Fitting a nanobody to the strand and helix of TsaE

A surface that mixes exposed hydrophobic side chains, backbone hydrogen-bonding groups and charges of both signs poses an awkward chemical problem. A binder has to cover the greasy parts while replacing the water it strips from the polar ones. Such a site lay along the first strand and helix of TsaE, a tRNA threonylcarbamoyladenosine biosynthesis protein from Candidatus Gottesmanbacteria. All structures and binding effects described here came from computation, and none was measured.

The target sequence was: MKYITWSARETSNLGRELAARLKGGEVVCLYGNLGSGKTTFISGVVNYFRPKTRVLSPTFIIVRHYRFDKAPVKNLFHADLYRLDNKSSIKSLGLVEYWSDPHSVFLMEWADKMAGQLPEKRIDISFRITGRDRREIIYGKTDK

The starting nanobody, numbered sequentially along its chain, was: EVQLVESGGGLVQAGGSLRLSCVASGITISGDSMAWYRQPPGNERDWVATIREGETDYADSVKGRFTVSRDNAKNTLYLQMNSLEPEDTATYYCWDISYLIWGQGTLVTVSS

Predicted complex (target, then binder):
């Protein structure tokens, strides 16, 4: 499914739309170049559960944890794999523990860094810059 | 209660025209980014057209054939579809991304 957005607000609202459908246990893999809208989308997901939350990519700390009250989704883990090299692994970083919890959601920027190590059951979302403010946001494993 | 309700779908021969309507209730759509999406049988929902303040944008497959417009006094979004092709057969949905609201859809069938 392809969505077109023309602002950060619209991209964030697509994140809120996804969040409304999350039940816990989901792994969401985000693909796209720098500035394509991945972190903005994730901000929408986080702010659905906890409004007025500042969301930054956890590039240096790799994983950031958000804890929620009263939702079927009790935890959200935001990972940025940009800085990982080919000697790093999802297992050696303990990342598998994040998606084994049925009350947690795991959002992963730069998921292509760990191609072949990703869980079979996942949601793939690709982000493309198609204009100054225009983005294409595509659900599914297409576009390679 | 906020709702978007599409209408105007139906069966039409190739080369024909249809006008779809999307009536909003419970919100005012003036100033919103509004869009039409379509879902062909057995396929995923795909973008067709967007109207924003002072701007319209179209998917390449419909440029020159489809026109999106809005009547703020009637709180209604329109899609004028001309020169219809069998590939235009789909369920058409209106979308208000500001309120995260989809309509229920209206079926358009284009026979060859």
């Amino acid at each position: 499914m392809k969505y077109i957005t023309w602002s950060a607000r619209e991209t964030s609202n697509l994140g809120r739309e996804l969040a409304a459908r999350l039940k816990g246990g989901e792994v969401v893999c985000l693909y796209g170049n720098l500035g394509s809208g991945k972190t903005t989308f994730i901000s929408g997901v986080v702010n659905y559960f906890r409004p007025k939350t500042r969301v930054l990519s956890p590039t240096f700390i790799i994983v950031r944890h958000y804890r929620f009250d009263k939702a079927p989704v009790k935890n959200l883990f935001h990972a940025d794999l940009y800085r990982l090299d080919n000697k790093s692994s999802i297992k050696s970083l303990g990342l598998v523990e994040y998606w084994s919890d049925p009350h947690s959601v795991f959002l992963m920027e730069w998921a292509d860094k760990m191609a072949g190590q990703l869980p079979e059951k996942r949601i793939d979302i690709s982000f493309r810059i198609t204009g100054r403010d225009r983005r294409e946001i595509i659900y599914g494993k297409t576009d390679k | 209660e906020v709702q978007l309700v599409e209408s105007g779908g139906g069966l039409v021969q190739a080369g024909g025209s249809l006008r779809l309507s999307c009536v909003a209730s419970g919100i005012t759509i003036s100033g919103d980014s509004m869009a039409w999406y379509r879902q062909p049988p057995g396929n995923e929902r795909d973008w067709v057209a967007t109207i924003r303040e002072g701007e319209t944008d179209y998917a390449d497959s419909v440029k020159g054939r489809f026109t999106v417009s809005r009547d703020n006094a009637k709180n209604t979004l329109y899609l004028q579809m001309n020169s219809l092709e069998p590939e235009d057969t789909a369920t058409y949905y209106c979308w208000d991304i500001s309120y995260l609201i989809w309509g229920q859809g209206t079926l358009v069938t284009v026979s060859s």

In the starting model, the binder's framework residues Tyr37, Glu44, Arg45 and Trp47 lay along the target's strand. From CDR2, Thr50, Arg52 and Asp57 surrounded the target's Trp6. Ser33 in CDR1 and Trp95, Ile97 and Leu100 in CDR3 faced the helix. Every substitution was made in the nanobody, and each variant was compared with the working design, the best one so far.

The first variant, p.Asp57Ile, scored below the starting design. Asp57 had rested against the target's Trp6 and formed a salt bridge with Arg134. Isoleucine cannot pair with that charge, a likely cost, although the variant could not be placed reliably enough to inspect.

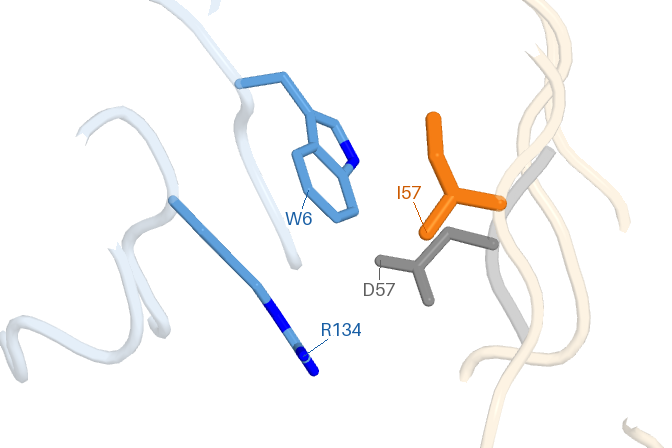
The p.Asp57Ile substitution beside target Trp6 and Arg134, with the old side chain in gray, the new one in orange and target residues in blue. Only one of the repeated predictions is pictured each time, with dashes for its possible hydrogen bonds; a bond that most other predictions lack is treated as absent in the text.

In CDR3, p.Ser98Arg was predicted to strengthen binding. Serine had only grazed the target's Arg9 and Asn13, whereas arginine lay against Arg9. The added contact may have helped, but it brought two positive charges together, and the binder's Trp102 lost its hydrogen bond to Glu17, so the contacts did not fully explain the gain. Arg98 entered the working design.

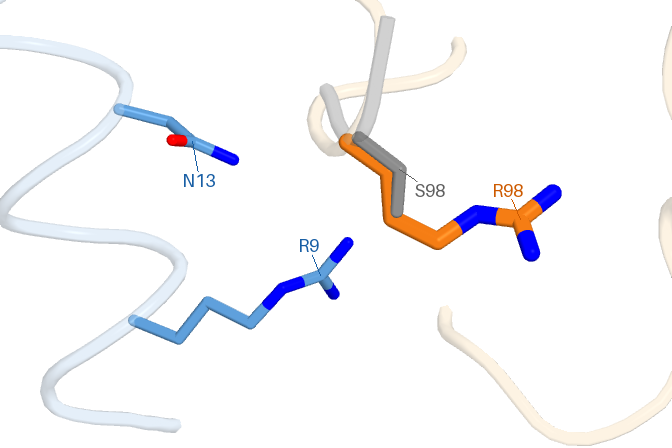
The p.Ser98Arg substitution with target Arg9 and Asn13.

Next, p.Ser33Asn in CDR1 was predicted to be deleterious. Asparagine kept serine's hydrogen bond to the target's Glu10 and pressed more closely against that residue. Nothing in these contacts accounted for the decline, and serine stayed.

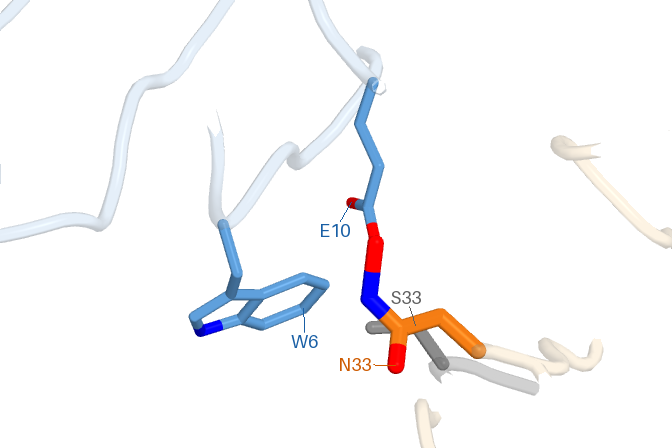
The p.Ser33Asn substitution with target Trp6 and Glu10.

Combining p.Asp32Asn with p.Leu100Ala gave a variant that scored far below the working design. Asp32 in CDR1 had no stable contact with the target, while Leu100 had covered Asn13, Arg16 and Glu17 on the helix. Alanine would leave much of that surface bare, but no dependable model emerged, and this pair could not apportion the blame.

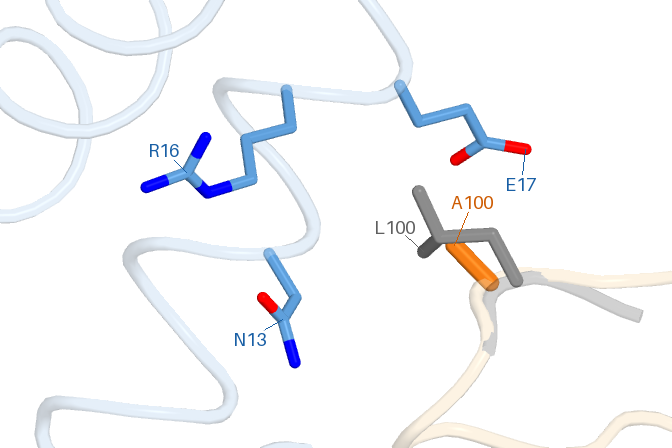
The p.Leu100Ala substitution with target Asn13, Arg16 and Glu17.

The substitution p.Asp57Glu was predicted to destabilize the complex severely. Glutamate preserves the charge that paired with the target's Arg134 but carries it one methylene farther out. The binding arrangement became uncertain, suggesting that reach mattered here as well as charge.

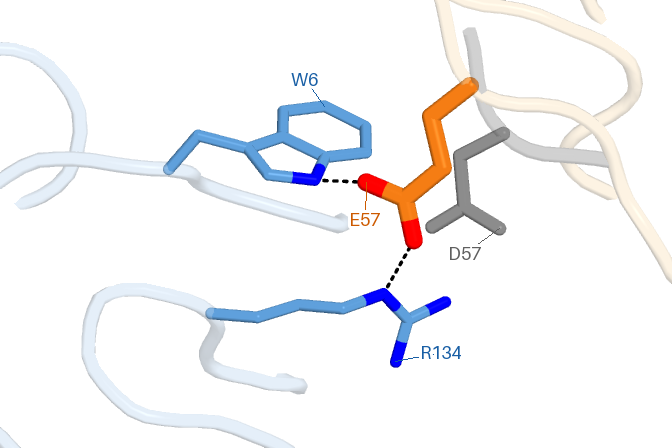
The p.Asp57Glu substitution with target Trp6 and Arg134.

Together, p.Asp57Glu and p.Arg98Glu were predicted to weaken binding. Glu57 touched the target's Trp6 but made no salt bridge to Arg134. Glu98 formed one with Arg9, while also approaching the negative Glu10. The loss was smaller than with p.Asp57Glu alone, so Glu98 seemed to compensate in part, but neither substitution was kept.

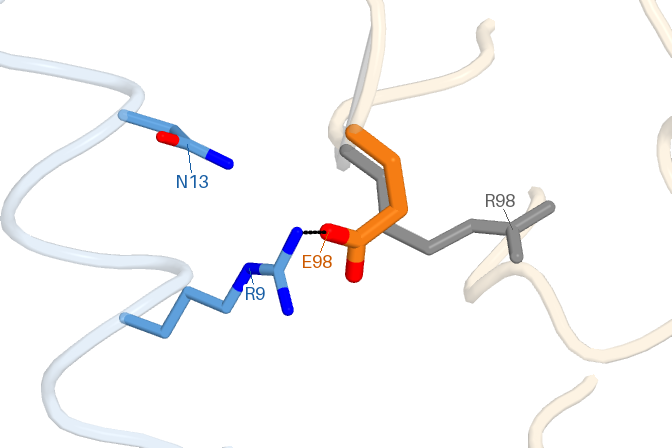
The p.Arg98Glu substitution with target Arg9 and Asn13.

With p.Arg52His in CDR2, the nanobody was predicted to bind better. Both side chains contacted the target's Trp6, and a compact aromatic ring may have suited the indole better than a long, flexible cation. The binder's Tyr37 also moved its hydrogen bond from the backbone of Ile4 to that of Lys2, hinting at a shift along the strand. His52 joined Arg98 in the working design.

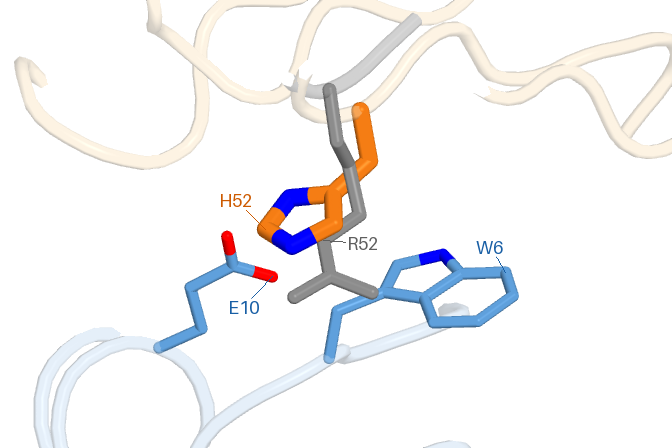
The p.Arg52His substitution with target Trp6 and Glu10.

On its own, p.Leu100Ala was predicted to be strongly deleterious. A methyl group replaced the leucine that had spanned the target's Asn13, Arg16 and Glu17, and the complex could not be modelled with confidence. Polar helix residues still have carbon-rich stems, and leucine probably supplied useful cover for them.

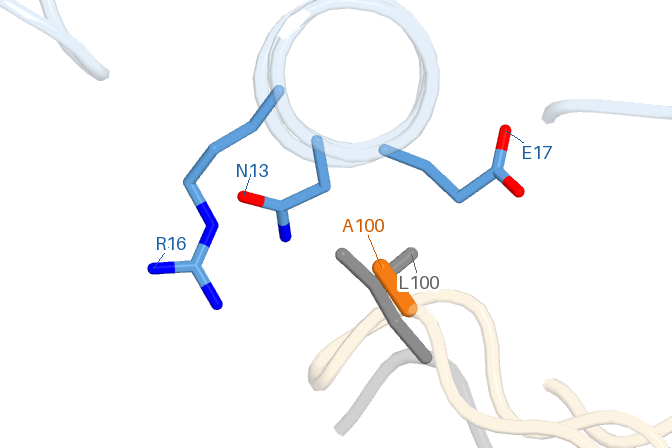
The p.Leu100Ala substitution with target Asn13, Arg16 and Glu17.

A variant carrying p.Trp95Phe and p.Leu100Ser scored well below the working design. Phe95 retained the contact that tryptophan now made with the target's Tyr3 and added Leu14, but Ser100 only skimmed the helix. The binder also lost hydrogen bonds from Glu44 to the Met1 backbone and from the Ile97 backbone to Asn13. Shortening residue 100 was a plausible cause, though the effect of Phe95 was never isolated.

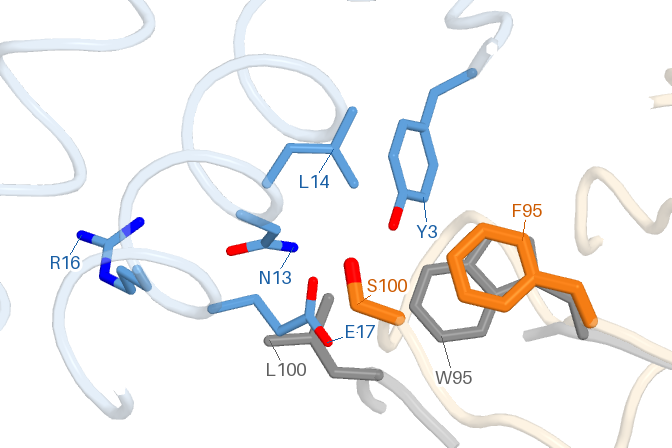
The p.Trp95Phe and p.Leu100Ser substitutions with target Tyr3, Asn13, Leu14, Arg16 and Glu17.

Back in CDR2, p.Thr50Tyr was predicted to weaken binding greatly. Threonine by then made only glancing contact with the target's Ile4 and Trp6, whereas tyrosine lay against Trp6 and hydrogen-bonded to Glu10. These apparent gains left the result unexplained, although the large ring may have been hard to accommodate.

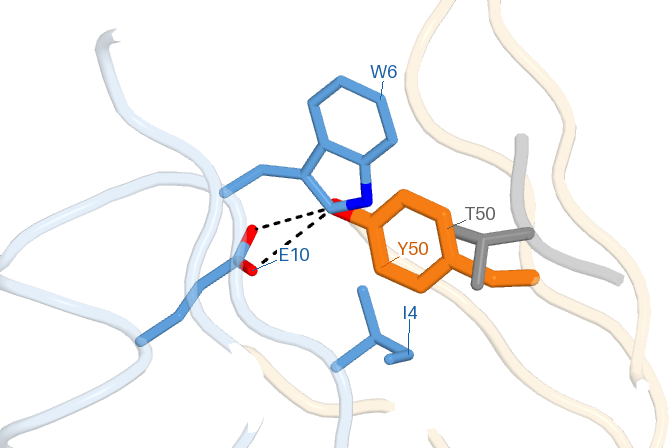
The p.Thr50Tyr substitution with target Ile4, Trp6 and Glu10.

The pair p.Ser33Leu and p.Arg98Thr was predicted to bind much worse. Leucine removed the hydroxyl that bonded to the target's Glu10, and threonine replaced an arginine that now just brushed Asn13. Covering a carboxylate without offering it a partner could be costly, but with no trustworthy model and two substitutions, the cause stayed open.

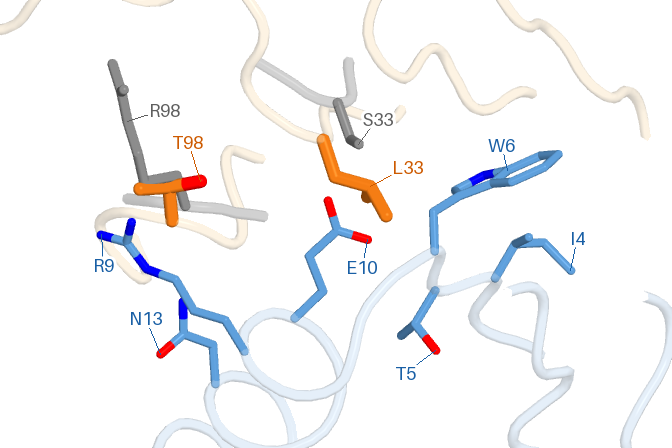
The p.Ser33Leu and p.Arg98Thr substitutions with target Ile4, Thr5, Trp6, Arg9, Glu10 and Asn13.

Introducing p.Thr50Ser with p.Ile97Phe was predicted to destabilize the complex markedly. Ser50 contacted the target's Trp6. Phe97 kept the Glu10 contact and the backbone hydrogen bond to Asn13, but exchanged Leu14 for Ile4. Branched isoleucine may have fitted the helix better, though either substitution could have been responsible.

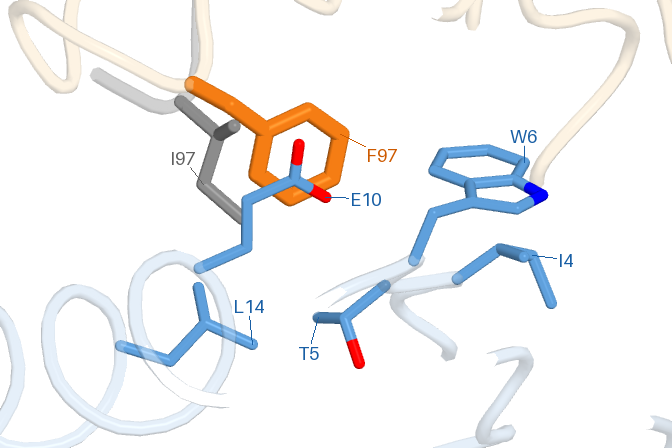
The p.Ile97Phe substitution with target Ile4, Thr5, Trp6, Glu10 and Leu14.

In CDR1, p.Asp32Asn together with p.Ser33Asn was predicted to be beneficial. Residue 32 still made no lasting target contact. Asn33 kept the hydrogen bond to the target's Glu10, added one to the Ile4 backbone and nestled against Trp6 and Glu10, linking strand to helix. The binder's Thr50 closed in on Trp6, while Glu44 lost its bond to Met1. Asn33 had scored below serine earlier, so its setting probably mattered, whether through the neutral Asn32, the newer His52 or both. Both asparagines were carried forward.

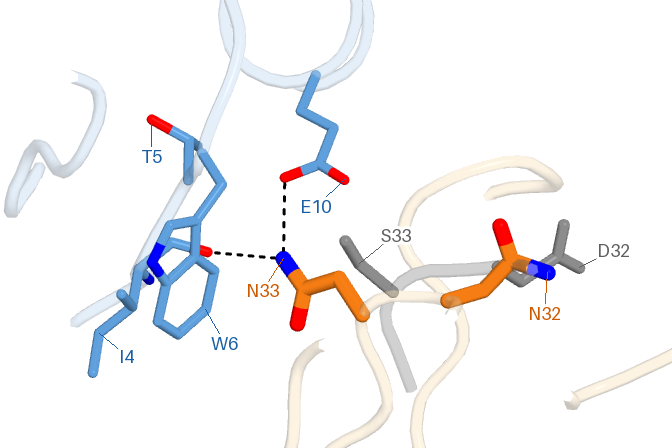
The p.Asp32Asn and p.Ser33Asn substitutions with target Ile4, Thr5, Trp6 and Glu10.

The variant with p.Asn33Arg scored far below this working design. Arginine might in principle have paired with the target's Glu10, but no reliable arrangement was found. It was probably too long for the space where the small amide had joined Glu10 to the Ile4 backbone.

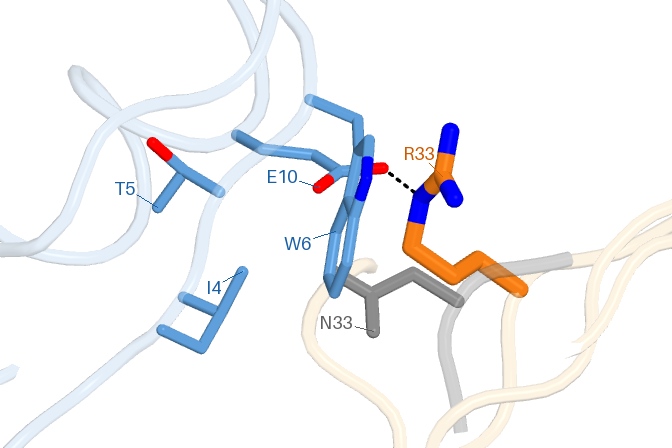
The p.Asn33Arg substitution with target Ile4, Thr5, Trp6 and Glu10.

In CDR3, p.Leu100Asn was predicted to weaken binding sharply. Asparagine touched the target's Asn13 and Glu17 and hydrogen-bonded to the latter, but gave up Arg16. The binder's Ile97 lost Leu14, while Trp95 gained Leu14 and Glu17, and the Arg98 backbone bonded to Arg9. The new contacts apparently could not replace leucine's nonpolar bulk, consistent with the alanine and serine variants.

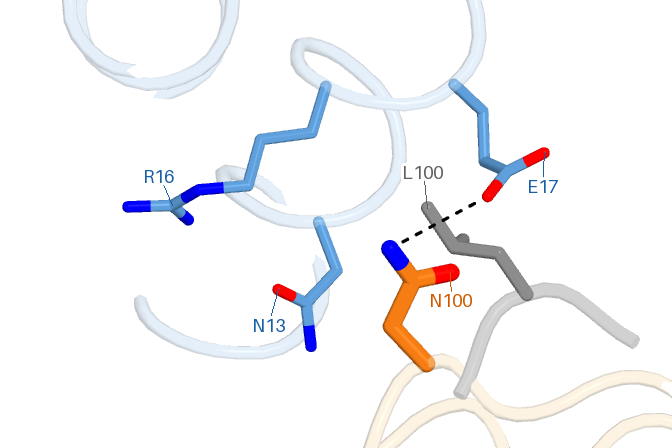
The p.Leu100Asn substitution with target Asn13, Arg16 and Glu17.

The best design overall therefore carried p.Asp32Asn, p.Ser33Asn, p.Arg52His and p.Ser98Arg. It scored far above the start, and its interface was predicted with moderate confidence.

Its sequence was: EVQLVESGGGLVQAGGSLRLSCVASGITISGNNMAWYRQPPGNERDWVATIHEGETDYADSVKGRFTVSRDNAKNTLYLQMNSLEPEDTATYYCWDIRYLIWGQGTLVTVSS

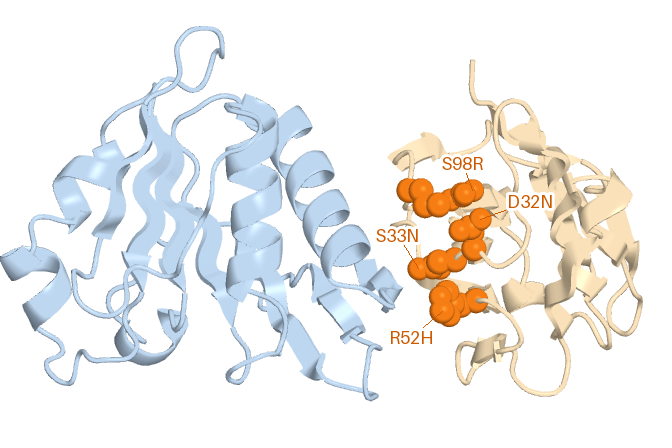
The whole final complex, with the target in pale blue, the binder in pale orange and side chains that differ from the start as orange spheres.

For this target, the predictions favored a binder that held both strand and helix. Along the strand, the binder's Tyr37, Arg45, Trp47, Trp95 and Trp102 covered the target's Met1 through Ile4, though only position 95 was varied. Around the target's Trp6, the preferred side chains were compact: threonine at 50, histidine at 52, and asparagine at 33, accompanied by Asn32. The target's Arg134 was best met by the short carboxylate of Asp57. On the helix, the predictions favored branched hydrophobic residues, with Ile97 against Glu10 and Leu14 and Leu100 across Asn13, Arg16 and Glu17, plus arginine at 98 for less clear reasons. They argued against shrinking Leu100 or making it polar, replacing Asp57 even with glutamate, and putting bulky residues at 33 or 50. An extra hydrogen bond was not in itself enough to improve predicted binding.